Engineer: How does a helical binder hold a site that is greasy helix on one side and loops with exposed polar groups on the other? That is the problem on this bacterial serine acetyltransferase.

The target sequence is: MLTIYRIAHLLARARIPLLPRLLYMFNRIVFSIVLPPTSIVGRDVLFGYSGLGIVVHARCKIGDRVNIGPHVTLGGRAGLSGVPEIGDDVLIGSGAKILGPVRIGNGARIGANAVVLQDVPAGATAVGIPARVRGGQAGRVPSTDGLDSSTQVDNEVSDLN

The starting 90-residue minibinder is: SDADDFKKLMRLFMEMMKYGAEFRKLQEQLMAADEQYAATDSKKEKRRLRRRIRRLRRRIARLLRRIRRVFIRIMRQIIRMIRRIIRRRQ

Predicted structure:
Amino acid sequence: MLTIYRIAHLLARARIPLLPRLLYMFNRIVFSIVLPPTSIVGRDVLFGYSGLGIVVHARCKIGDRVNIGPHVTLGGRAGLSGVPEIGDDVLIGSGAKILGPVRIGNGARIGANAVVLQDVPAGATAVGIPARVRGGQAGRVPSTDGLDSSTQVDNEVSDLN
Amino acid sequence: SDADDFKKLMRLFMEMMKYGAEFRKLQEQLMAADEQYAATDSKKEKRRLRRRIRRLRRRIARLLRRIRRVFIRIMRQIIRMIRRIIRRRQ
Repeated sequence: MLTIYRIAHLLARARIPLLPRLLYMFNRIVFSIVLPPTSIVGRDVLFGYSGLGIVVHARCKIGDRVNIGPHVTLGGRAGLSGVPEIGDDVLIGSGAKILGPVRIGNGARIGANAVVLQDVPAGATAVGIPARVRGGQAGRVPSTDGLDSSTQVDNEVSDLN
Repeated sequence: SDADDFKKLMRLFMEMMKYGAEFRKLQEQLMAADEQYAATDSKKEKRRLRRRIRRLRRRIARLLRRIRRVFIRIMRQIIRMIRRIIRRRQ
């Protein structure tokens, strides 16, 4: 799927008619991904389940090493002209909707099924509908947050220093 | 003939649409199995699900090889038809 997009992107930049559109339609029919040749996709991007149900707007930009779950939408928003820009090292959970002129900072994490309508700072986590953003530097999601005092103290000292 | 070329191309497109539908079905099944694997704590159930996931991944891999072969045949047919059109206009 991604290789076909890369070929279509290159051919579209060379202004070759019809073939980029055919390759785009092949990806759509076979993999159920809407990935226009005019979008910008960085290196080492992972589209979950070969892009199943993923929709990317033609003007979207996706950075390097982004992981995108199935059924994610990167789209516009009614009444607004901009589209999402995704930084590097971003994790986007299954079913998330990122809509409008929003910037997703490097290392940010988007929760499954979140609806993101605002910028997400680097390293921050956005969850819910509508998504709420949690701090920029606390982008990790500890499974046992609030464990013994030694774990809590280490985290606070590390973050403050 | 042109009519034969068109019929061959349409047959290849129909075959590709069939494979695409099966591919989507298998990916939905794989996604569901991965979710069940993440949700269960039972070692027995995890082992059963791992075997099912492995079988699904093998089926998907075989289907992708078929899809690639049909894609190459479609591209070859399109190129042949374009070359024939160009020769006629010269």

Analyst: It has to bury nonpolar surface while giving hydrogen-bond partners to the polar groups it covers. The target's helices present L23, F26, I29, V30 and F31, and its loops present S32, Y49, S50, L52, P70 and H71. Every structure and change in binding here is computed, not measured.

Engineer: Each step is compared with the parent sequence, the best design so far. Binder G20, in helix 1, grazes target I29 and V30. What is predicted for G20Q?

Analyst: Decline, and a large one. No reliable bound pose emerges. Glycine probably lets the helix lie close to the target, leaving no room for glutamine.

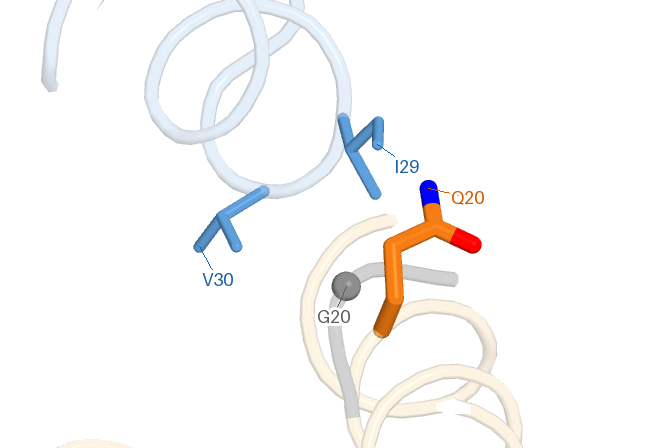
G20Q laid onto the earlier pose near target I29 and V30, with the old side chain gray, the new one orange and target residues blue. Each close-up shows one of several predicted models, with close polar atoms joined by dashes; the discussion ignores those that don't recur across predictions.

Engineer: Binder M31 in helix 1 lies against target Y49, P70 and H71, and F71 in helix 2 against L23 and F26. Gain, loss or no change from M31L with F71Y?

Analyst: A predicted loss. The pose shifts, L31 keeps target Y49 and P70, and Y71 only brushes I4. Binder R24 picks up contacts with I29 and F31. Lost aromatic packing may be the cost, but this step cannot separate the mutations.

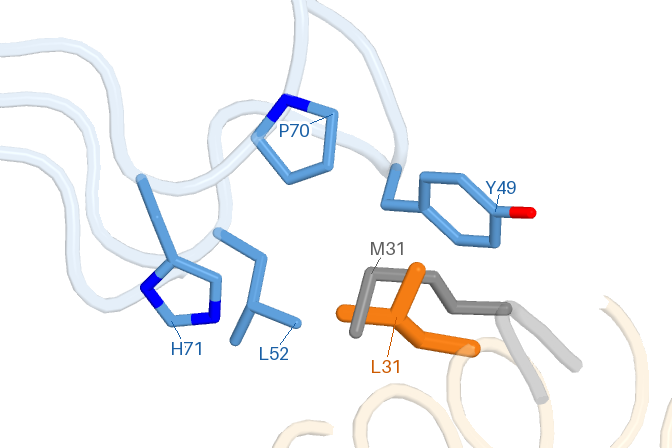
M31L with target Y49, L52, P70 and H71.

Engineer: Binder Q27, in helix 1, rests on target Y49 and hydrogen-bonds to S50. How does Q27R bind compared with the parent?

Analyst: More tightly, by prediction. In a shifted pose, R27 hydrogen-bonds to target S32 and the backbone of F31 and Y49, while lying against F31, Y49 and L52. Its long stem and hydrogen-donating tip seem suited to this junction of helix and loops. Binder M17, R24 and F71 also gain contacts, though E28 leaves target L52. Q27R joins the parent sequence.

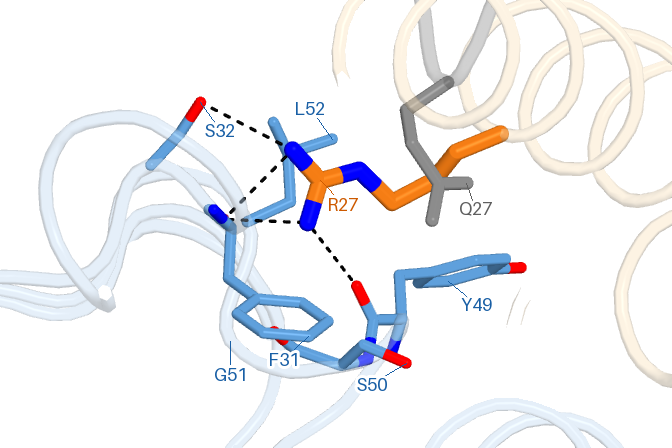
Q27R among target F31, S32, Y49, S50, G51 and L52.

Engineer: Binder A61, in helix 2, has no steady contact with the target. A verdict on A61R?

Analyst: Unchanged, or nearly, in the prediction. R61 forms a salt bridge with target E156, and binder L64 reaches V157. An exposed ion pair may gain little over solvation by water. The parent keeps A61.

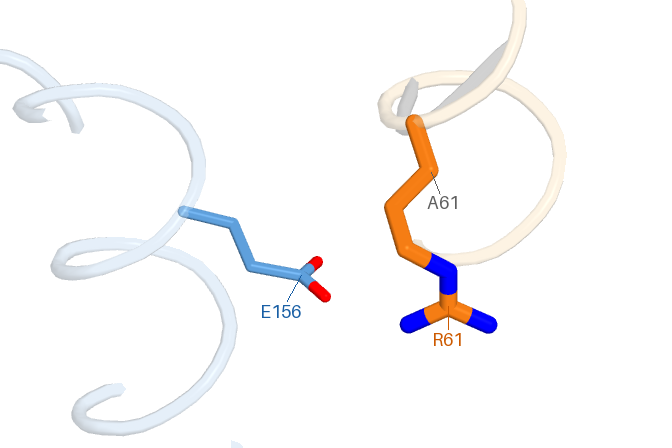
A61R and target E156, with the old binder laid onto the new pose.

Engineer: Binder M16, in helix 1, packs against target F26 and V30. Is M16A a gain, a loss or neither?

Analyst: A computed gain. A16 still meets F26 but gives up V30. The contacts alone don't explain this, though a small residue may let the helices settle together more easily. M16A is carried forward.

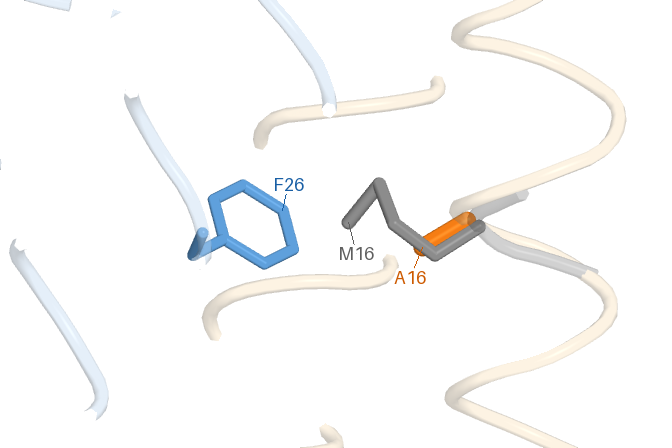
M16A and target F26, with the old binder laid onto the new pose.

Engineer: Binder R24, in helix 1, now hydrogen-bonds to the backbone of target I29 and V30. How does R24E compare?

Analyst: It is predicted to bind much more weakly. E24 barely reaches target S32, and binder R27 loses its own bond to S32. A carboxylate cannot donate to backbone carbonyls, and it may also distract the nearby arginine.

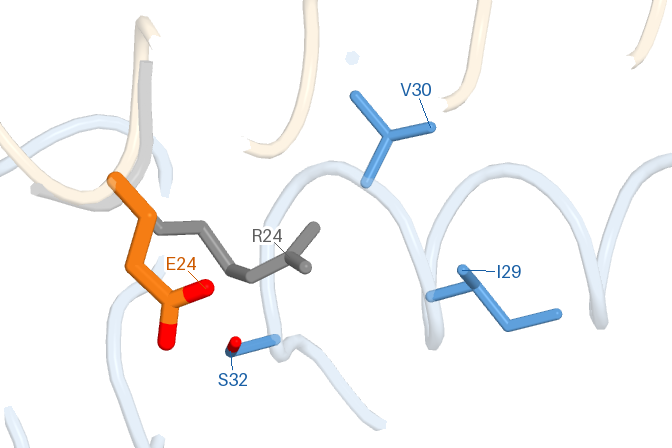
R24E near target I29, V30 and S32.

Engineer: Binder F71 now sits among target I4, I7, L23 and F26. Your verdict on F71Y alone?

Analyst: Decline, a steep one in the model. Y71 keeps I4, L23 and F26 but loses I7. The likely cost is a hydroxyl pushed into nonpolar surroundings, which could also account for the earlier paired loss.

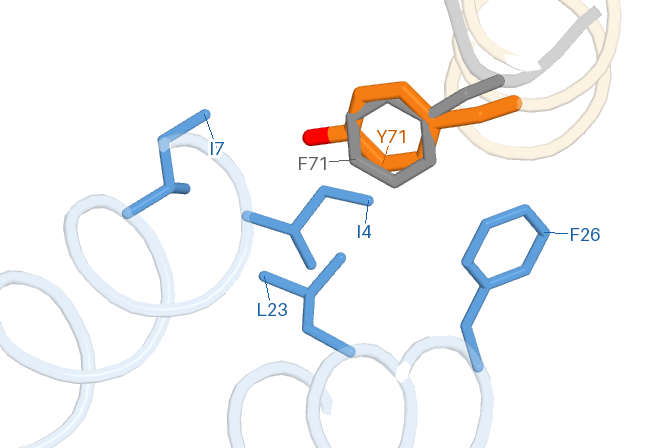
F71Y with target I4, I7, L23 and F26.

Engineer: Binder D34, in helix 1, hydrogen-bonds to target Y49, and R68, in helix 2, skims L160 and N161. Gain, loss or no change from D34W plus R68T?

Analyst: A large predicted loss. W34 lies against target Q152 instead, and T68 has no steady partner. Binder R57 gains a salt bridge to E156, while R24 loses its bond to V30. Giving up the Y49 bond plausibly hurts, but either mutation could be responsible.

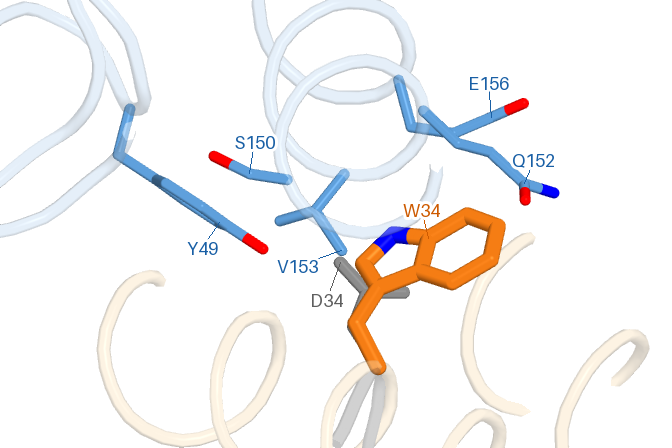
D34W with target Y49, S150, Q152, V153 and E156.

Engineer: Binder I74, in helix 2, lightly touches target F26. How does I74V bind beside the parent?

Analyst: More weakly, the prediction says. Valine is one carbon shorter and makes no steady contact, suggesting that even light coverage of F26 is useful.

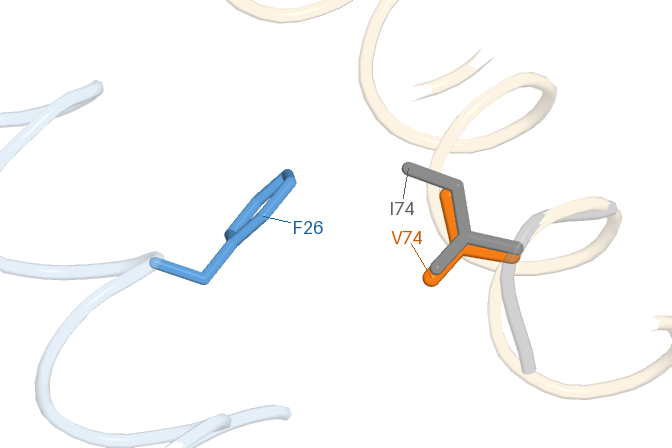
I74V and target F26.

Engineer: Binder G20 grazes target V30, and F23, also in helix 1, presses on F31 and S50. G20D with F23W?

Analyst: Decline, predicted to be severe, with no trustworthy pose. Aspartate at 20 may crowd the target as glutamine seems to, but the larger ring at 23 could also interfere.

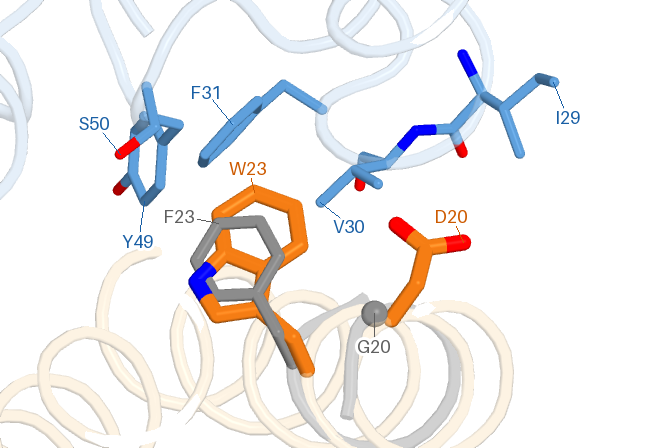
G20D and F23W laid onto the earlier pose near target I29, V30, F31, Y49 and S50.

Engineer: In helix 2, binder I67 rests on target V30, and R68 skims L160 and N161. Do I67T and R68Y together gain, lose or change nothing?

Analyst: They lose, as modelled. T67 only brushes target F26 and V30, while Y68 meets I4 and hydrogen-bonds to the backbone of M1. A smaller, polar residue at 67 may cost more than those contacts return, although neither effect is isolated.

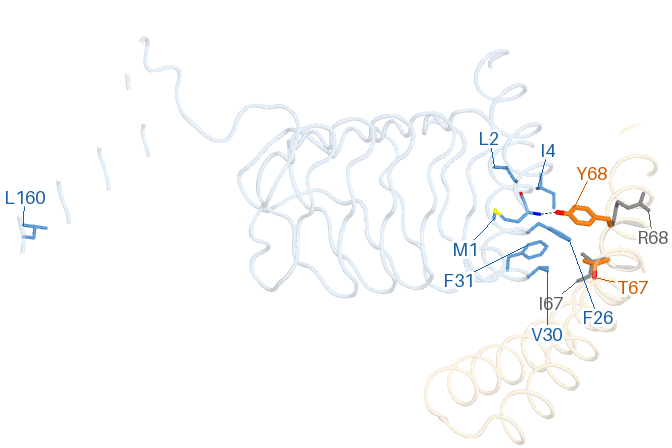
I67T and R68Y with target M1, I4, F26, V30, F31 and L160.

Engineer: Starting again from I67 against target V30, how does I67W compare?

Analyst: Its expected binding is far weaker. Yet W67 reaches target I4, V30 and F31, and binder F13 gains F26. More contact need not mean a better fit, and the bulky ring may strain the packing.

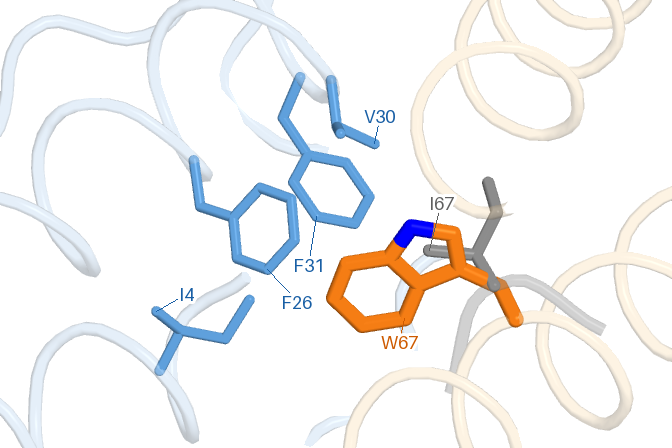
I67W among target I4, F26, V30 and F31.

Engineer: Binder F23 lies on target F31 and S50, while A61 has no steady partner. A verdict on F23E with A61I?

Analyst: Decline. The predicted drop is large, and no dependable pose remains. I suspect the charge placed against target F31, since position 61 tolerates arginine, but isoleucine there is not tested alone.

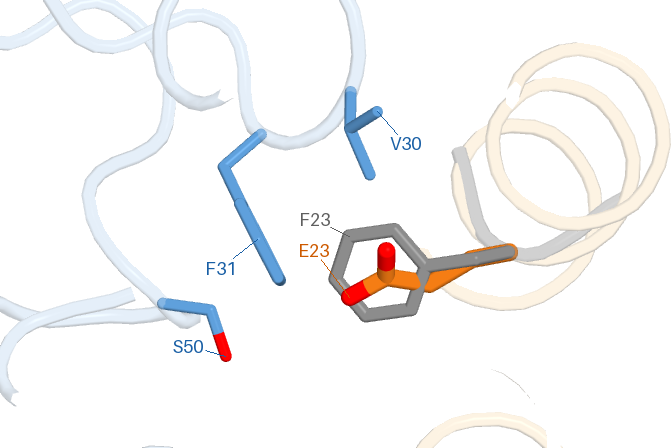
F23E laid onto the earlier pose near target V30, F31 and S50.

Engineer: Binder M31 now contacts target Y49, and L64, in helix 2, contacts F31 and V157. Gain, loss or no change from M31L with L64Y?

Analyst: A predicted gain. L31 covers target Y49 and P70, and Y64 lies against F31. Binder E28 regains L52 and hydrogen-bonds to H71. R27 adds a bond to the S50 backbone but stops packing against Y49, and R24 loses its backbone bonds. The pair may seat the binder better against the loops, though neither mutation can claim the credit. Both enter the parent sequence.

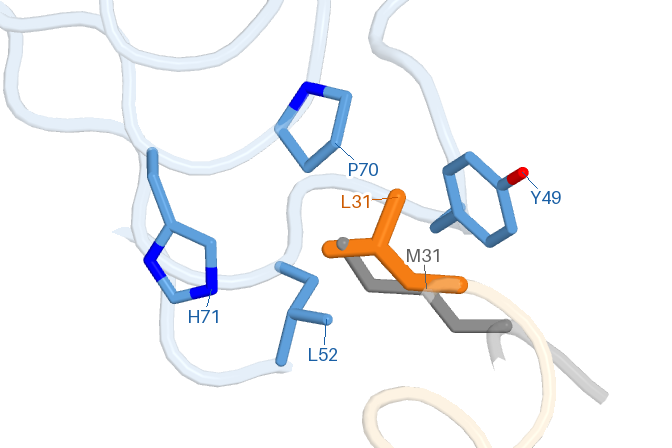
M31L beside target Y49, L52, P70 and H71.

Engineer: In helix 1, binder F13 grazes target L22, and A16 now lightly touches F26, I29 and V30. How does the variant with F13I and A16V bind?

Analyst: Less tightly than the parent, by prediction. I13 has no steady contact, and V16 only brushes V30. Binder F23 trades target S50 for V30, I67 loses F26, and F71 loses I4. This fits a preference for a small residue at 16, but F13I may contribute.

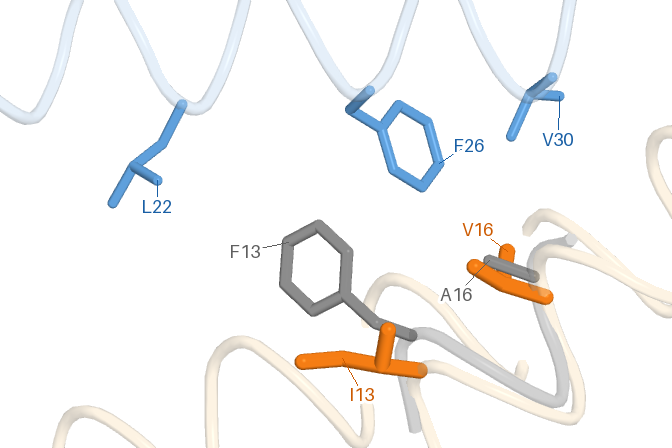
F13I and A16V near target L22, F26 and V30.

Engineer: Binder E28, in helix 1, lies against target L52 and hydrogen-bonds to H71. A word for E28D?

Analyst: Decline, computed to be large. D28 hardly reaches either residue, though binder R57 gains target Q152. The charge is the same, so the missing methylene, and with it reach, is the probable cause.

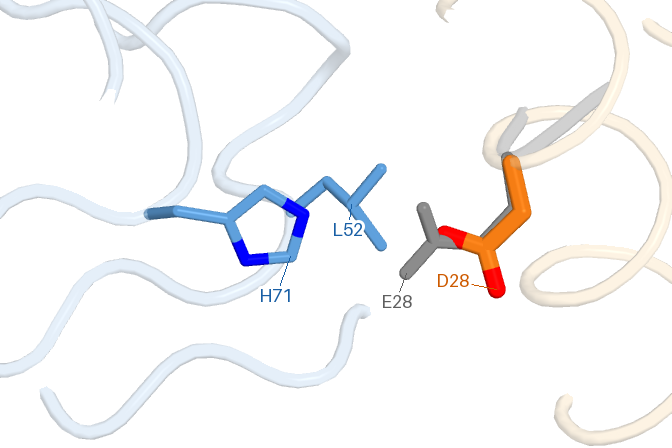
E28D near target L52 and H71, with the old binder laid onto the new pose.

Engineer: Binder L30, in helix 1, leans on target Y49. Gain, loss or no change from L30E?

Analyst: Essentially no predicted change. E30 also leans on Y49, perhaps using its carbon stem while the charge stays in water. The parent keeps L30.

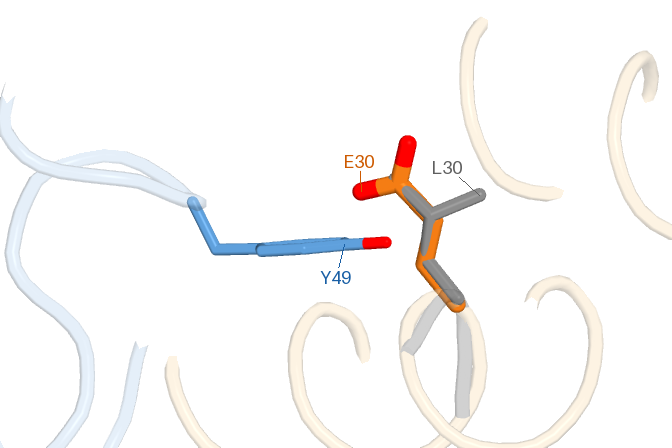
L30E beside target Y49.

Engineer: Which design is best overall?

Analyst: The one carrying M16A, Q27R, M31L and L64Y. It has a confidently modelled interface and is predicted to bind far better than the start.

Its sequence is: SDADDFKKLMRLFMEAMKYGAEFRKLREQLLAADEQYAATDSKKEKRRLRRRIRRLRRRIARLYRRIRRVFIRIMRQIIRMIRRIIRRRQ

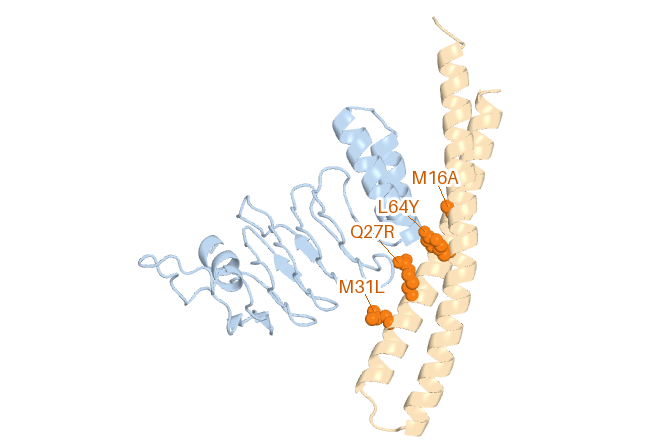
The whole final complex, with the target pale blue, the binder pale orange and side chains that differ from the start as orange spheres.

Engineer: So what does this target want from a binder?

Analyst: Against the target's helices, the predictions favor nonpolar side chains of matched size: binder F71 on I4, L23 and F26, I67 on F26, V30 and F31, and I74 on F26. Binder F23 and Y64 also cover target F31. Close by, they favor glycine at binder position 20 and alanine at 16.

At the loops, they favor long polar side chains. Binder R27 bonds to the target backbone and S32, R24 also bonds to S32, and E28 reaches H71. Binder L31 and D34 engage target Y49, though their support comes only from paired mutations. Positions 30 and 61 each tolerate the charged residue tried there.

The predictions argue against bulk at binder positions 20 and 67, a hydroxyl at 71, charge reversal at 24, and shortening at 28 or 74. Less certainly, they disfavor replacing F23 or putting a polar residue at 67.